Redesigning a minibinder against prefoldin subunit 6

The target was probable prefoldin subunit 6 from Protostomia, possibly a single domain of it: MGSEEFQKRLSQELDNMKNIQKSMQKAMAAKQTLDGQLSENNVVKEELEFLTPENKVYKMTGPVLVEQDIQEAKQNVEKRIMFISSEIKAMNYGKI

The starting design was a minibinder of 79 residues: SEEKFEEVREFFEELAEEHGLEARVIRFGKDDDDDDDDLMVSLRPPNDKKTVYIIIPGGFDEDNLELVAEEIVDIILNN

Modelled complex:
């Protein structure tokens, strides 16, 4: 094996290591984003759990506010939490 | 749409400060097909009054935030 082939193999291995490092950095950043979103949605879920009929949830519809069903709002937050949680699990199970 | 999130947050934080409220703006996560997240704004009045929640749909018109601001304050004050 000539010196030229050895240097080419070494360069390829260094490139592979660099690509792996970049992929790990991307995965870590994505996970941090999802963890933050999960934390924020859990806060909203906990606040919605304390709602009474006196509390109101509104949605901005054009230039006006329209009252929303509290149970629908709770379900939407639950769906978002489940979605985010499944994304985090997919990252942990399938990639790490 | 980090830029839109910050615009909504700044708008409601200023509104809340003007009226003695606590504001929190939270992303509803990402929709797969849309770069614009829905946002939830919680506005907590002082004392024992109840928190009011407002959903801002993704793709909202920024001019509408100012149009609804007076209605939001009225809702909170009569809460």
């Amino acid at each position: 094996m000539g010196s030229e082939e050895f240097q080419k193999r070494l360069s390829q291995e260094l490139d592979n290591m660099k690509n792996i490092q970049k992929s790990m950095q991307k995965a870590m950043a994505a996970k941090q984003t999802l963890d933050g979103q999960l934390s924020e949605n859990n806060v909203v879920k906990e606040e919605l759990e304390f709602l009474t009929p006196e509390n109101k949830v509104y949605k901005m519809t054009g230039p006006v506010l329209v009252e929303q069903d509290i149970q629908e709002a709770k379900q939407n937050v639950e769906k978002r939490i489940m979605f985010i949680s499944s994304e985090i699990k997919a990252m942990n199970y399938g990639k790490i | 749409s980090e830029e839109k999130f910050e615009e909504v947050r700044e708008f409601f934080e200023e509104l809340a400060e003007e009226h003695g409220l606590e504001a929190r703006v939270i992303r509803f996560g990402k929709d797969d097909d849309d770069d614009d997240d829905d946002l939830m704004v919680s506005l907590r009045p002082p004392n024992d009054k109840k928190t009011v929640y407002i959903i801002i749909p993704g793709g909202f018109d920024e001019d509408n935030l100012e149009l609804v601001a007076e209605e939001i304050v009225d809702i909170i004050l009569n809460n």

The site had a strand region and a helical face. In the starting design, Y53 and I55 on the binder's third strand made backbone hydrogen bonds with target Y58 and M60. The binder's second helix lay over target M60 and P63 to L65, while its first strand reached the helical face around target E40, N41, V44 and E47.

Every structure and binding outcome here came from computational prediction, and none was measured. Each mutant was built on the best design so far, the incumbent, and compared with it. Replacements always refer to the binder.

1. For the D31E mutant, predicted affinity held steady. D31, in a binder loop, had made no consistent contact with the target. Glutamate kept the negative charge and reached one carbon farther, arriving against target K79, but that contact brought no evident benefit. The starting design remained the incumbent.

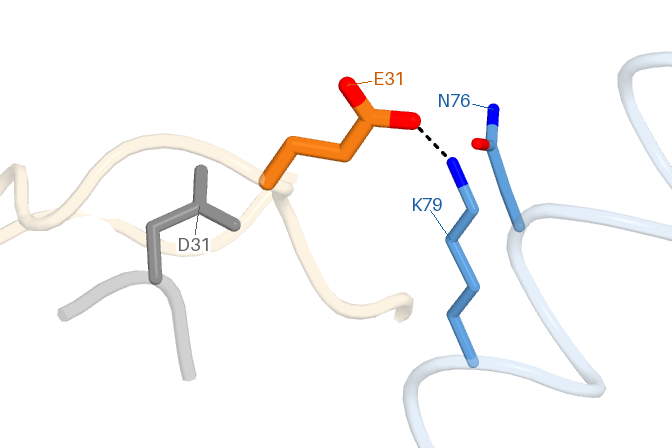
D31E beside target N76 and K79, with the old binder laid onto the new pose; in the close-ups, old side chains are gray, new ones orange and target residues blue. Here and below, any dashes link polar atoms that lie close in one sampled model; the text follows the consensus of the predictions, so the two can differ.

2. The mutant carrying F60L and E71Y was predicted to bind about the same as the incumbent. In the loop after the third strand, leucine rested against target M60 as phenylalanine had. On the second helix, tyrosine took over glutamate's contact with target L65. Both positions kept their partners despite the different chemistry, and neither replacement was retained.

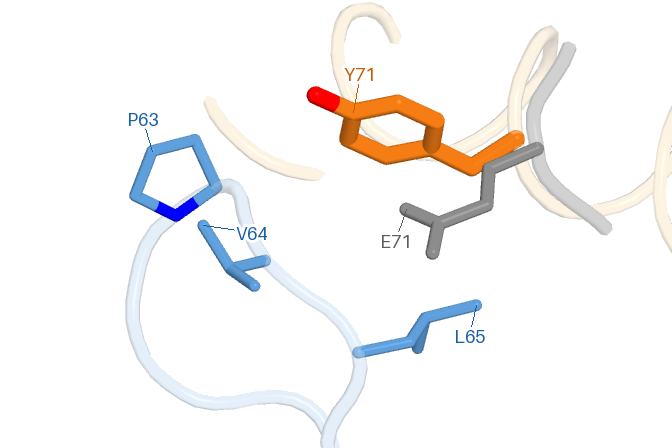
E71Y with target P63, V64 and L65.

3. Modelling D32Y suggested unchanged binding to the target. Neither the aspartate nor the tyrosine at this loop position held a lasting contact. An aromatic ring can bury a good deal of surface, but this one apparently found no partner, and it was dropped.

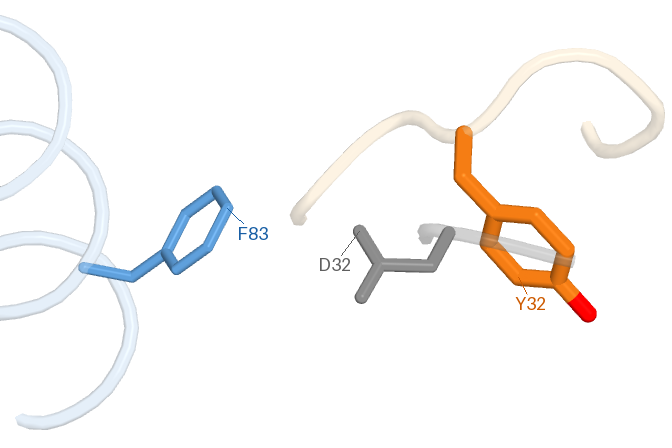
D32Y with target F83.

4. In the presence of D31E, E71L and I72V, predicted binding appeared unaffected. This time the loop glutamate met target F83. On the second helix, leucine 71 added target V64 to the existing contact with target L65, while valine 72 only grazed that leucine, as isoleucine had. Binder I26 and R27 picked up target N41 and R80, respectively, and binder M40 lost target V44. The incumbent stayed.

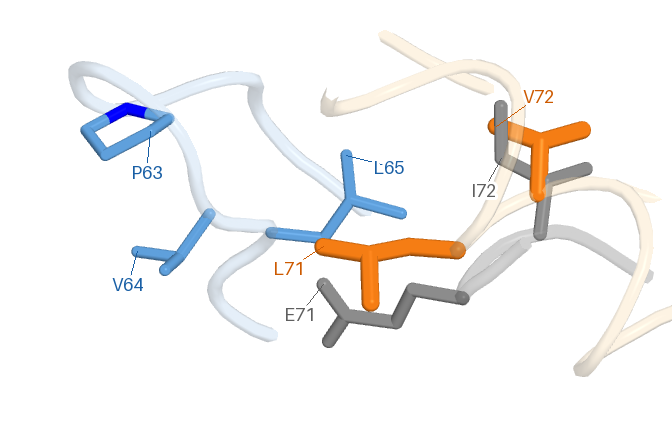
E71L and I72V with target P63, V64 and L65.

5. I72F made predicted binding no different. The larger ring on the second helix still only brushed target L65. Binder D38 gained a contact with target R80, but binder N64 lost its hydrogen bond to the backbone of target G62, and binder L65 and L67 slipped off target M60 and P63. The extra bulk bought no closer fit and was not kept.

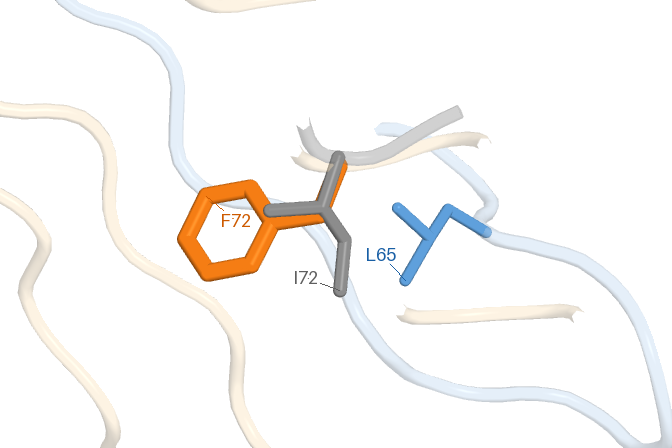
I72F with target L65.

6. For I72L, computed affinity stayed level. Leucine, which branches farther from the backbone than isoleucine, turned a glancing contact with target L65 into a proper one. Binder R27 also formed a salt bridge with target E40. Both pairings were chemically sensible, yet they did not displace the incumbent.

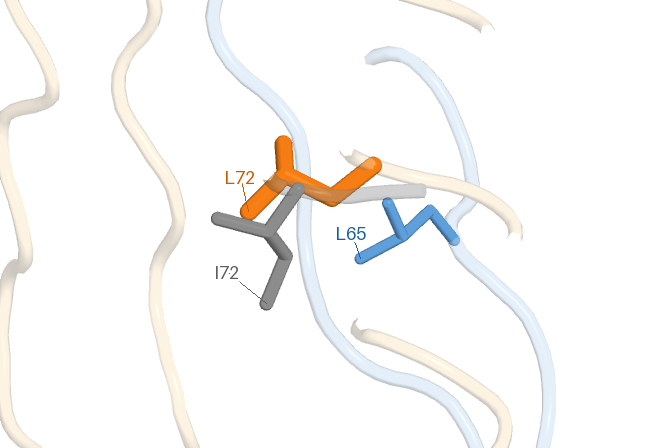
I72L with target L65.

7. With K50R and L65G, mutant and incumbent were expected to bind alike. In the loop before the third strand, arginine preserved lysine's charge and its contact with target N55. Glycine removed the side chain from helix position 65, leaving only a faint touch on target M60. Binder Y53 lost target L51, and binder N64 lost its hydrogen bond to target G62. The contacts did not explain why these losses were tolerated, and the pair was set aside.

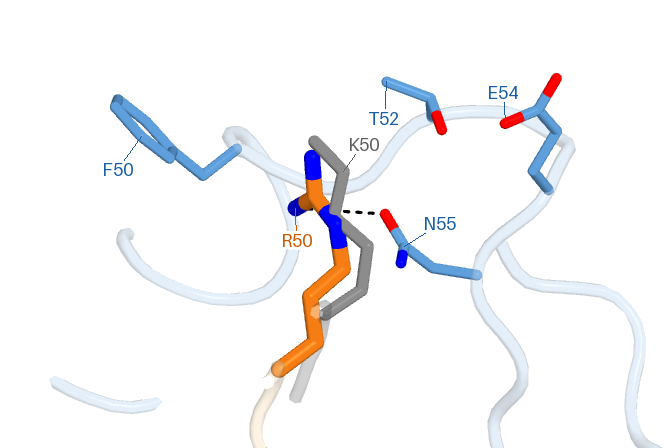
K50R with target F50, T52, E54 and N55.

8. Modelling I56R, E71K and N79Y together suggested poorer binding. Arginine 56, on the third strand, still lay against target M60, but put a charge where isoleucine had offered a nonpolar surface. Lysine 71 exchanged the contact with target L65 for a hydrogen bond to the backbone of target P63. The terminal tyrosine reached target K56, where asparagine had held no contact.

Elsewhere, binder M40 met target E47 and binder T51 paired its backbone with target K56. However, binder I55 lost target K59, binder P57 lost target M60, and the hydrogen bond from binder N64 went too. Disturbed packing around target M60 was a plausible cause, though no single replacement could be blamed. All three were discarded.

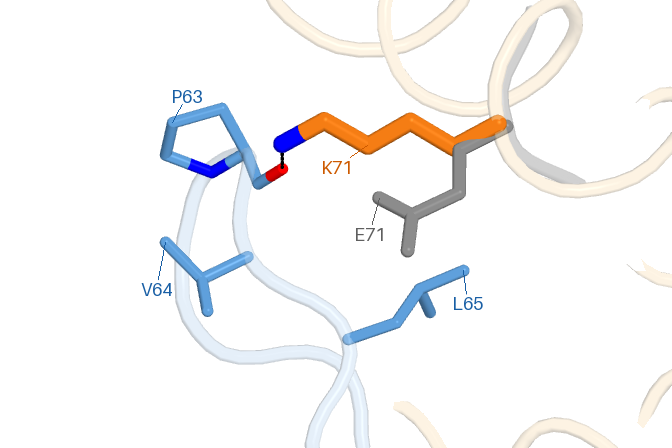
E71K with target P63, V64 and L65.

9. With R24N, K50S and F60W present, modelled binding appeared unaffected. Asparagine on the first strand gave up arginine's salt bridge with target E47. The small loop serine touched target E54 as well as N55, whereas the bulky tryptophan kept less contact with target M60 than phenylalanine had. Binder N64 again lost its hydrogen bond. That bond and the salt bridge seemed dispensable in this combination, which was not adopted.

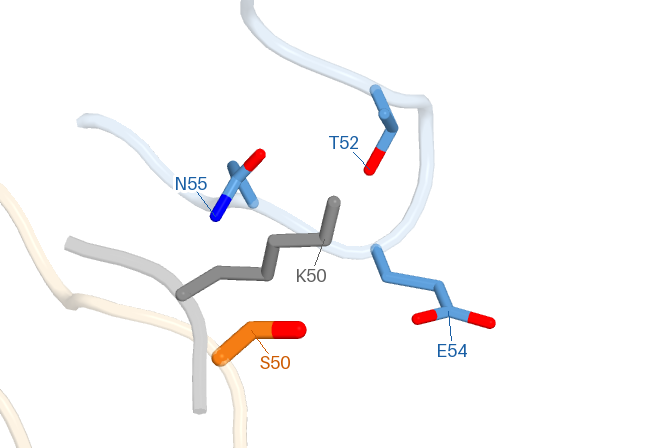
K50S with target T52, E54 and N55.

10. F60V, E71L and I72L made no difference to predicted binding. Valine was enough to maintain the loop's contact with target M60. On the helix, leucine 72 settled against target L65, but leucine 71 only skimmed target P63 and L65. Binder R27 gained target E40, while binder P57 lost target K59 and binder N64 lost its hydrogen bond. A greasier helix offered no net advantage, so the starting design stood.

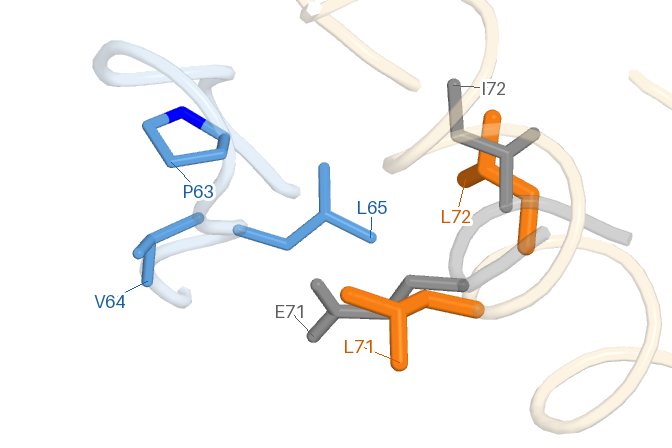
E71L and I72L with target P63, V64 and L65.

11. For the mutant combining R27N, F28L and V52Y, predicted affinity improved. On the first strand, R27 had made a backbone hydrogen bond to target N41, and F28 had leaned on target V77. Afterwards, asparagine 27 only brushed target Q37, while leucine 28 took over the bond to target N41 and lay against target R80. On the third strand, tyrosine 52 had less contact with target Y58 than valine had.

The changes spread further. Binder I72 came against target Y58 and L65, binder I26 left target V44, and binder L67 and V68 eased away from target P63. Binder D33 approached the like charge of target E87. Perhaps the smaller leucine let the strand seat better on the helical face, but its contribution was not isolated. All three replacements entered the new incumbent.

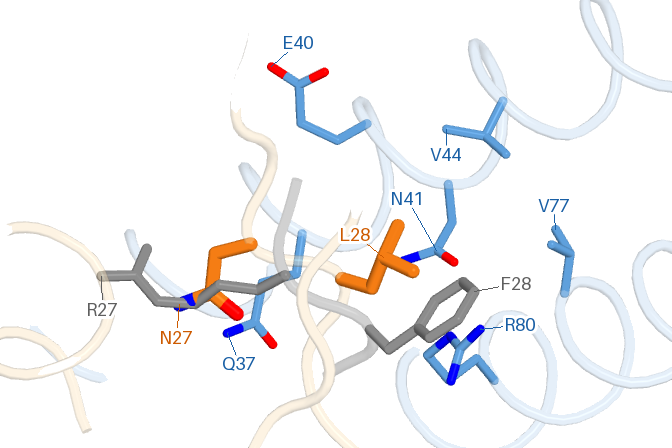
F28L and R27N with target Q37, E40, N41, V44, V77 and R80.

12. Against that incumbent, the M40R mutant was predicted to bind tighter. Methionine on the second strand had made a nonpolar contact with target V44. Arginine instead formed a salt bridge with target E47, its long, positively charged side chain well suited to an acid on the helical face. Because this replacement came alone, the gain belonged to it, most likely through that charge pair. It was carried forward.

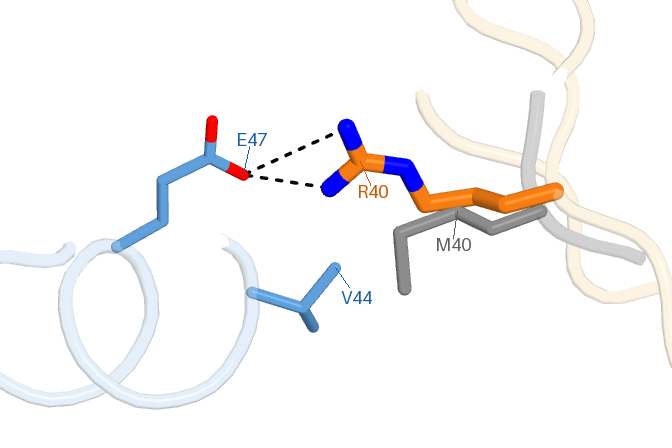
M40R with target V44 and E47.

13. Modelling L28Y, K49R and I55L suggested poorer binding. Tyrosine 28 kept the backbone hydrogen bond to target N41 and the contact with target R80, but shifted its packing from target N41 to V44. Arginine 49 lost the loop lysine's light touch on target E54. Leucine 55 preserved the backbone pairing with target Y58 and M60 and the contact with target K59, although binder P57 lost that lysine. A ring might have suited position 28 less well, consistent with the earlier departure of phenylalanine, but both comparisons involved other replacements. The incumbent was kept.

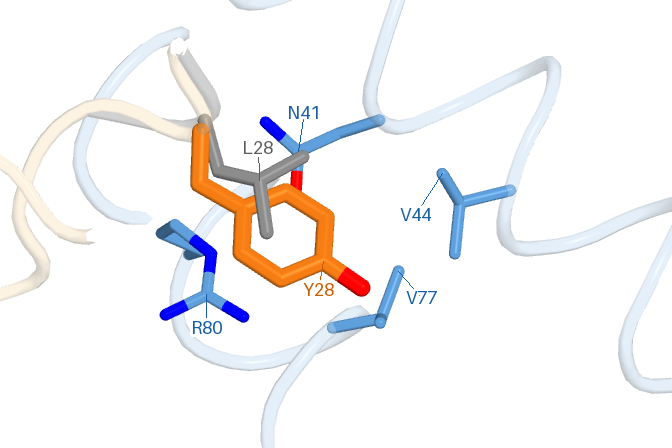
L28Y with target N41, V44, V77 and R80.

14. In the presence of I75V, binding appeared unaffected in the prediction. Removing one carbon from this side chain on the second helix loosened its contact with target Y58, while binder V68 gained target V64. The two shifts may have offset each other, and isoleucine stayed.

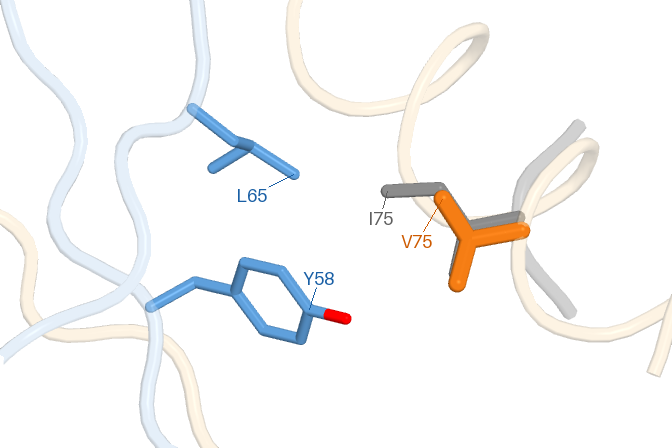
I75V with target Y58 and L65.

15. E71D left expected binding no different. In the incumbent, this helix glutamate both touched target L65 and hydrogen-bonded to its backbone. The shorter aspartate kept the touch but not the bond, which therefore seemed to contribute little. Glutamate was retained.

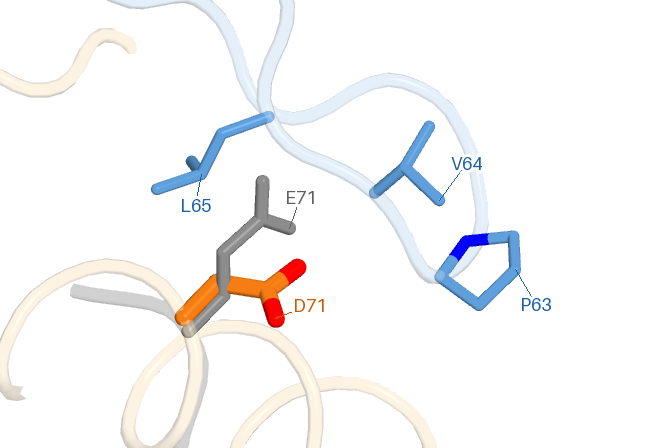
E71D with target P63, V64 and L65.

16. For the D31M and D32S mutant, computed affinity improved. By now, loop residue D31 lay against target K79 and R80, with a salt bridge to the lysine. Methionine gave up that bridge and rested on target N76 and K79. Serine 32 only grazed target F83, like the aspartate before it.

Methionine can lie along the hydrocarbon part of a lysine, and removing two acids may have eased repulsion within a very acidic binder loop or with target E87. Either explanation fitted the earlier neutral result for D31E, which kept its charge. D32Y had removed one acid without benefit, though in an earlier design. Neither replacement was tested alone, and both joined the incumbent.

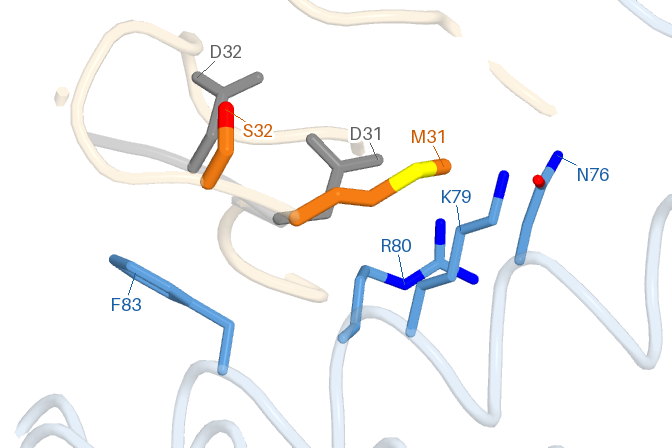
D31M and D32S with target N76, K79, R80 and F83.

17. The L67R mutant and the incumbent were predicted to bind the same. Leucine on the second helix had only just reached target P63, and the longer arginine made fuller contact. Proline offered no charged partner, however, and the replacement was not taken up.

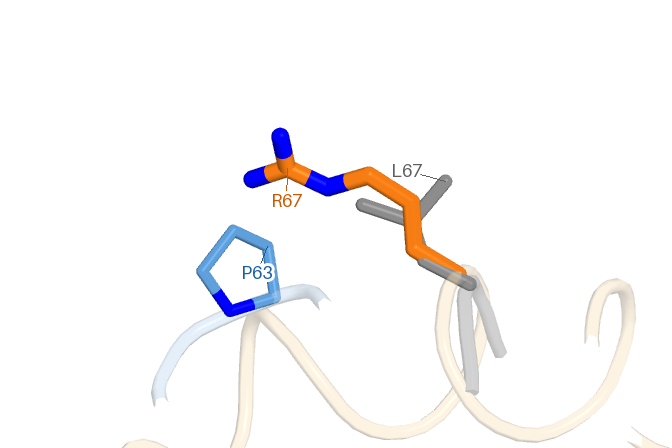
L67R with target P63.

18. Modelling K30R, L67E and I72L suggested unchanged binding. In the loop, arginine lay against target F83 as lysine had. Glutamate 67 reached target P63 just as arginine had in the previous mutant, suggesting little preference for charge there. Leucine 72 held target L65 but lost target Y58, while binder R40 and V68 gained target V44 and V64, respectively. The incumbent remained.

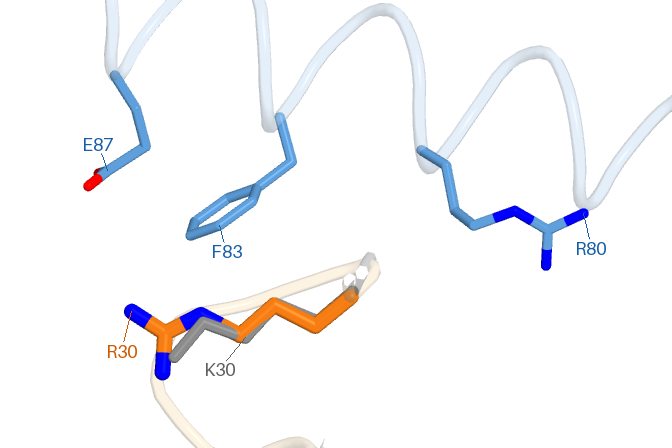
K30R with target R80, F83 and E87.

19. With N64D, predicted binding appeared unaffected. Near the start of the second helix, aspartate met target G62 and P63 just as the similarly shaped asparagine had. The added charge made no evident difference and was not kept.

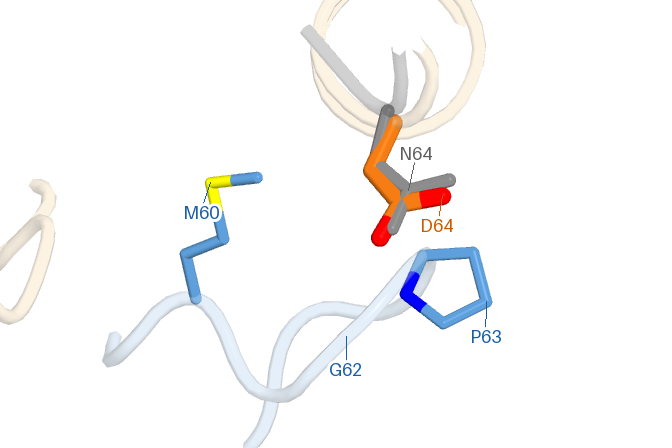
N64D with target M60, G62 and P63.

The best design was therefore mutant 16, carrying R27N, F28L, D31M, D32S, M40R and V52Y. It was predicted to bind far better than the starting design, with a confidently modelled interface: SEEKFEEVREFFEELAEEHGLEARVINLGKMSDDDDDDLRVSLRPPNDKKTYYIIIPGGFDEDNLELVAEEIVDIILNN

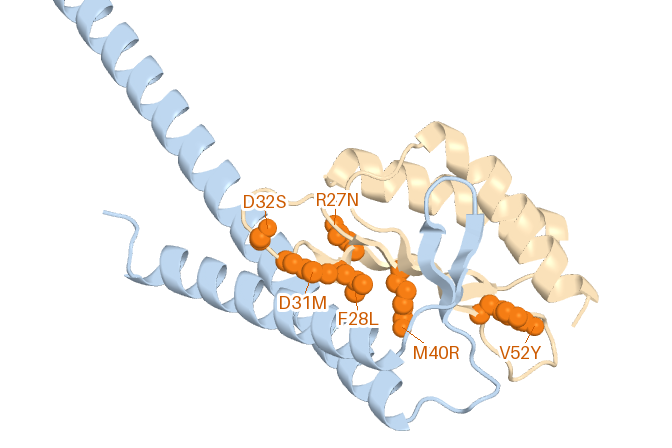
The final complex, with the target pale blue, the binder pale orange and side chains that differ from the start as orange spheres.

So what did this target want? The predictions favored a strand paired along its backbone, with binder Y53 and I55 bonding to target K56, Y58 and M60. Around that, nonpolar side chains at binder positions 56, 57, 60, 65 and 68 surrounded target M60, while isoleucines 72 and 75 covered target Y58. This region tolerated many replacements, even the loss of a side chain, but extra bulk or grease on the second helix brought no predicted gain.

The predicted gains came mainly with replacements near the target's helical face. The clearest preference was for arginine at binder position 40, opposite target E47, alongside final salt bridges from binder R24 to target E40 and binder D38 to target R80. With credit shared among accompanying replacements, the predictions also favored leucine at binder position 28, against target N41 and R80, and an uncharged methionine and serine at 31 and 32, near target K79 and F83.

They argued against the combination that put positive charges at binder positions 56 and 71, and the one that returned a ring to position 28. Above all, they favored judging the whole interface, since a new contact or salt bridge often left predicted binding just where it had been.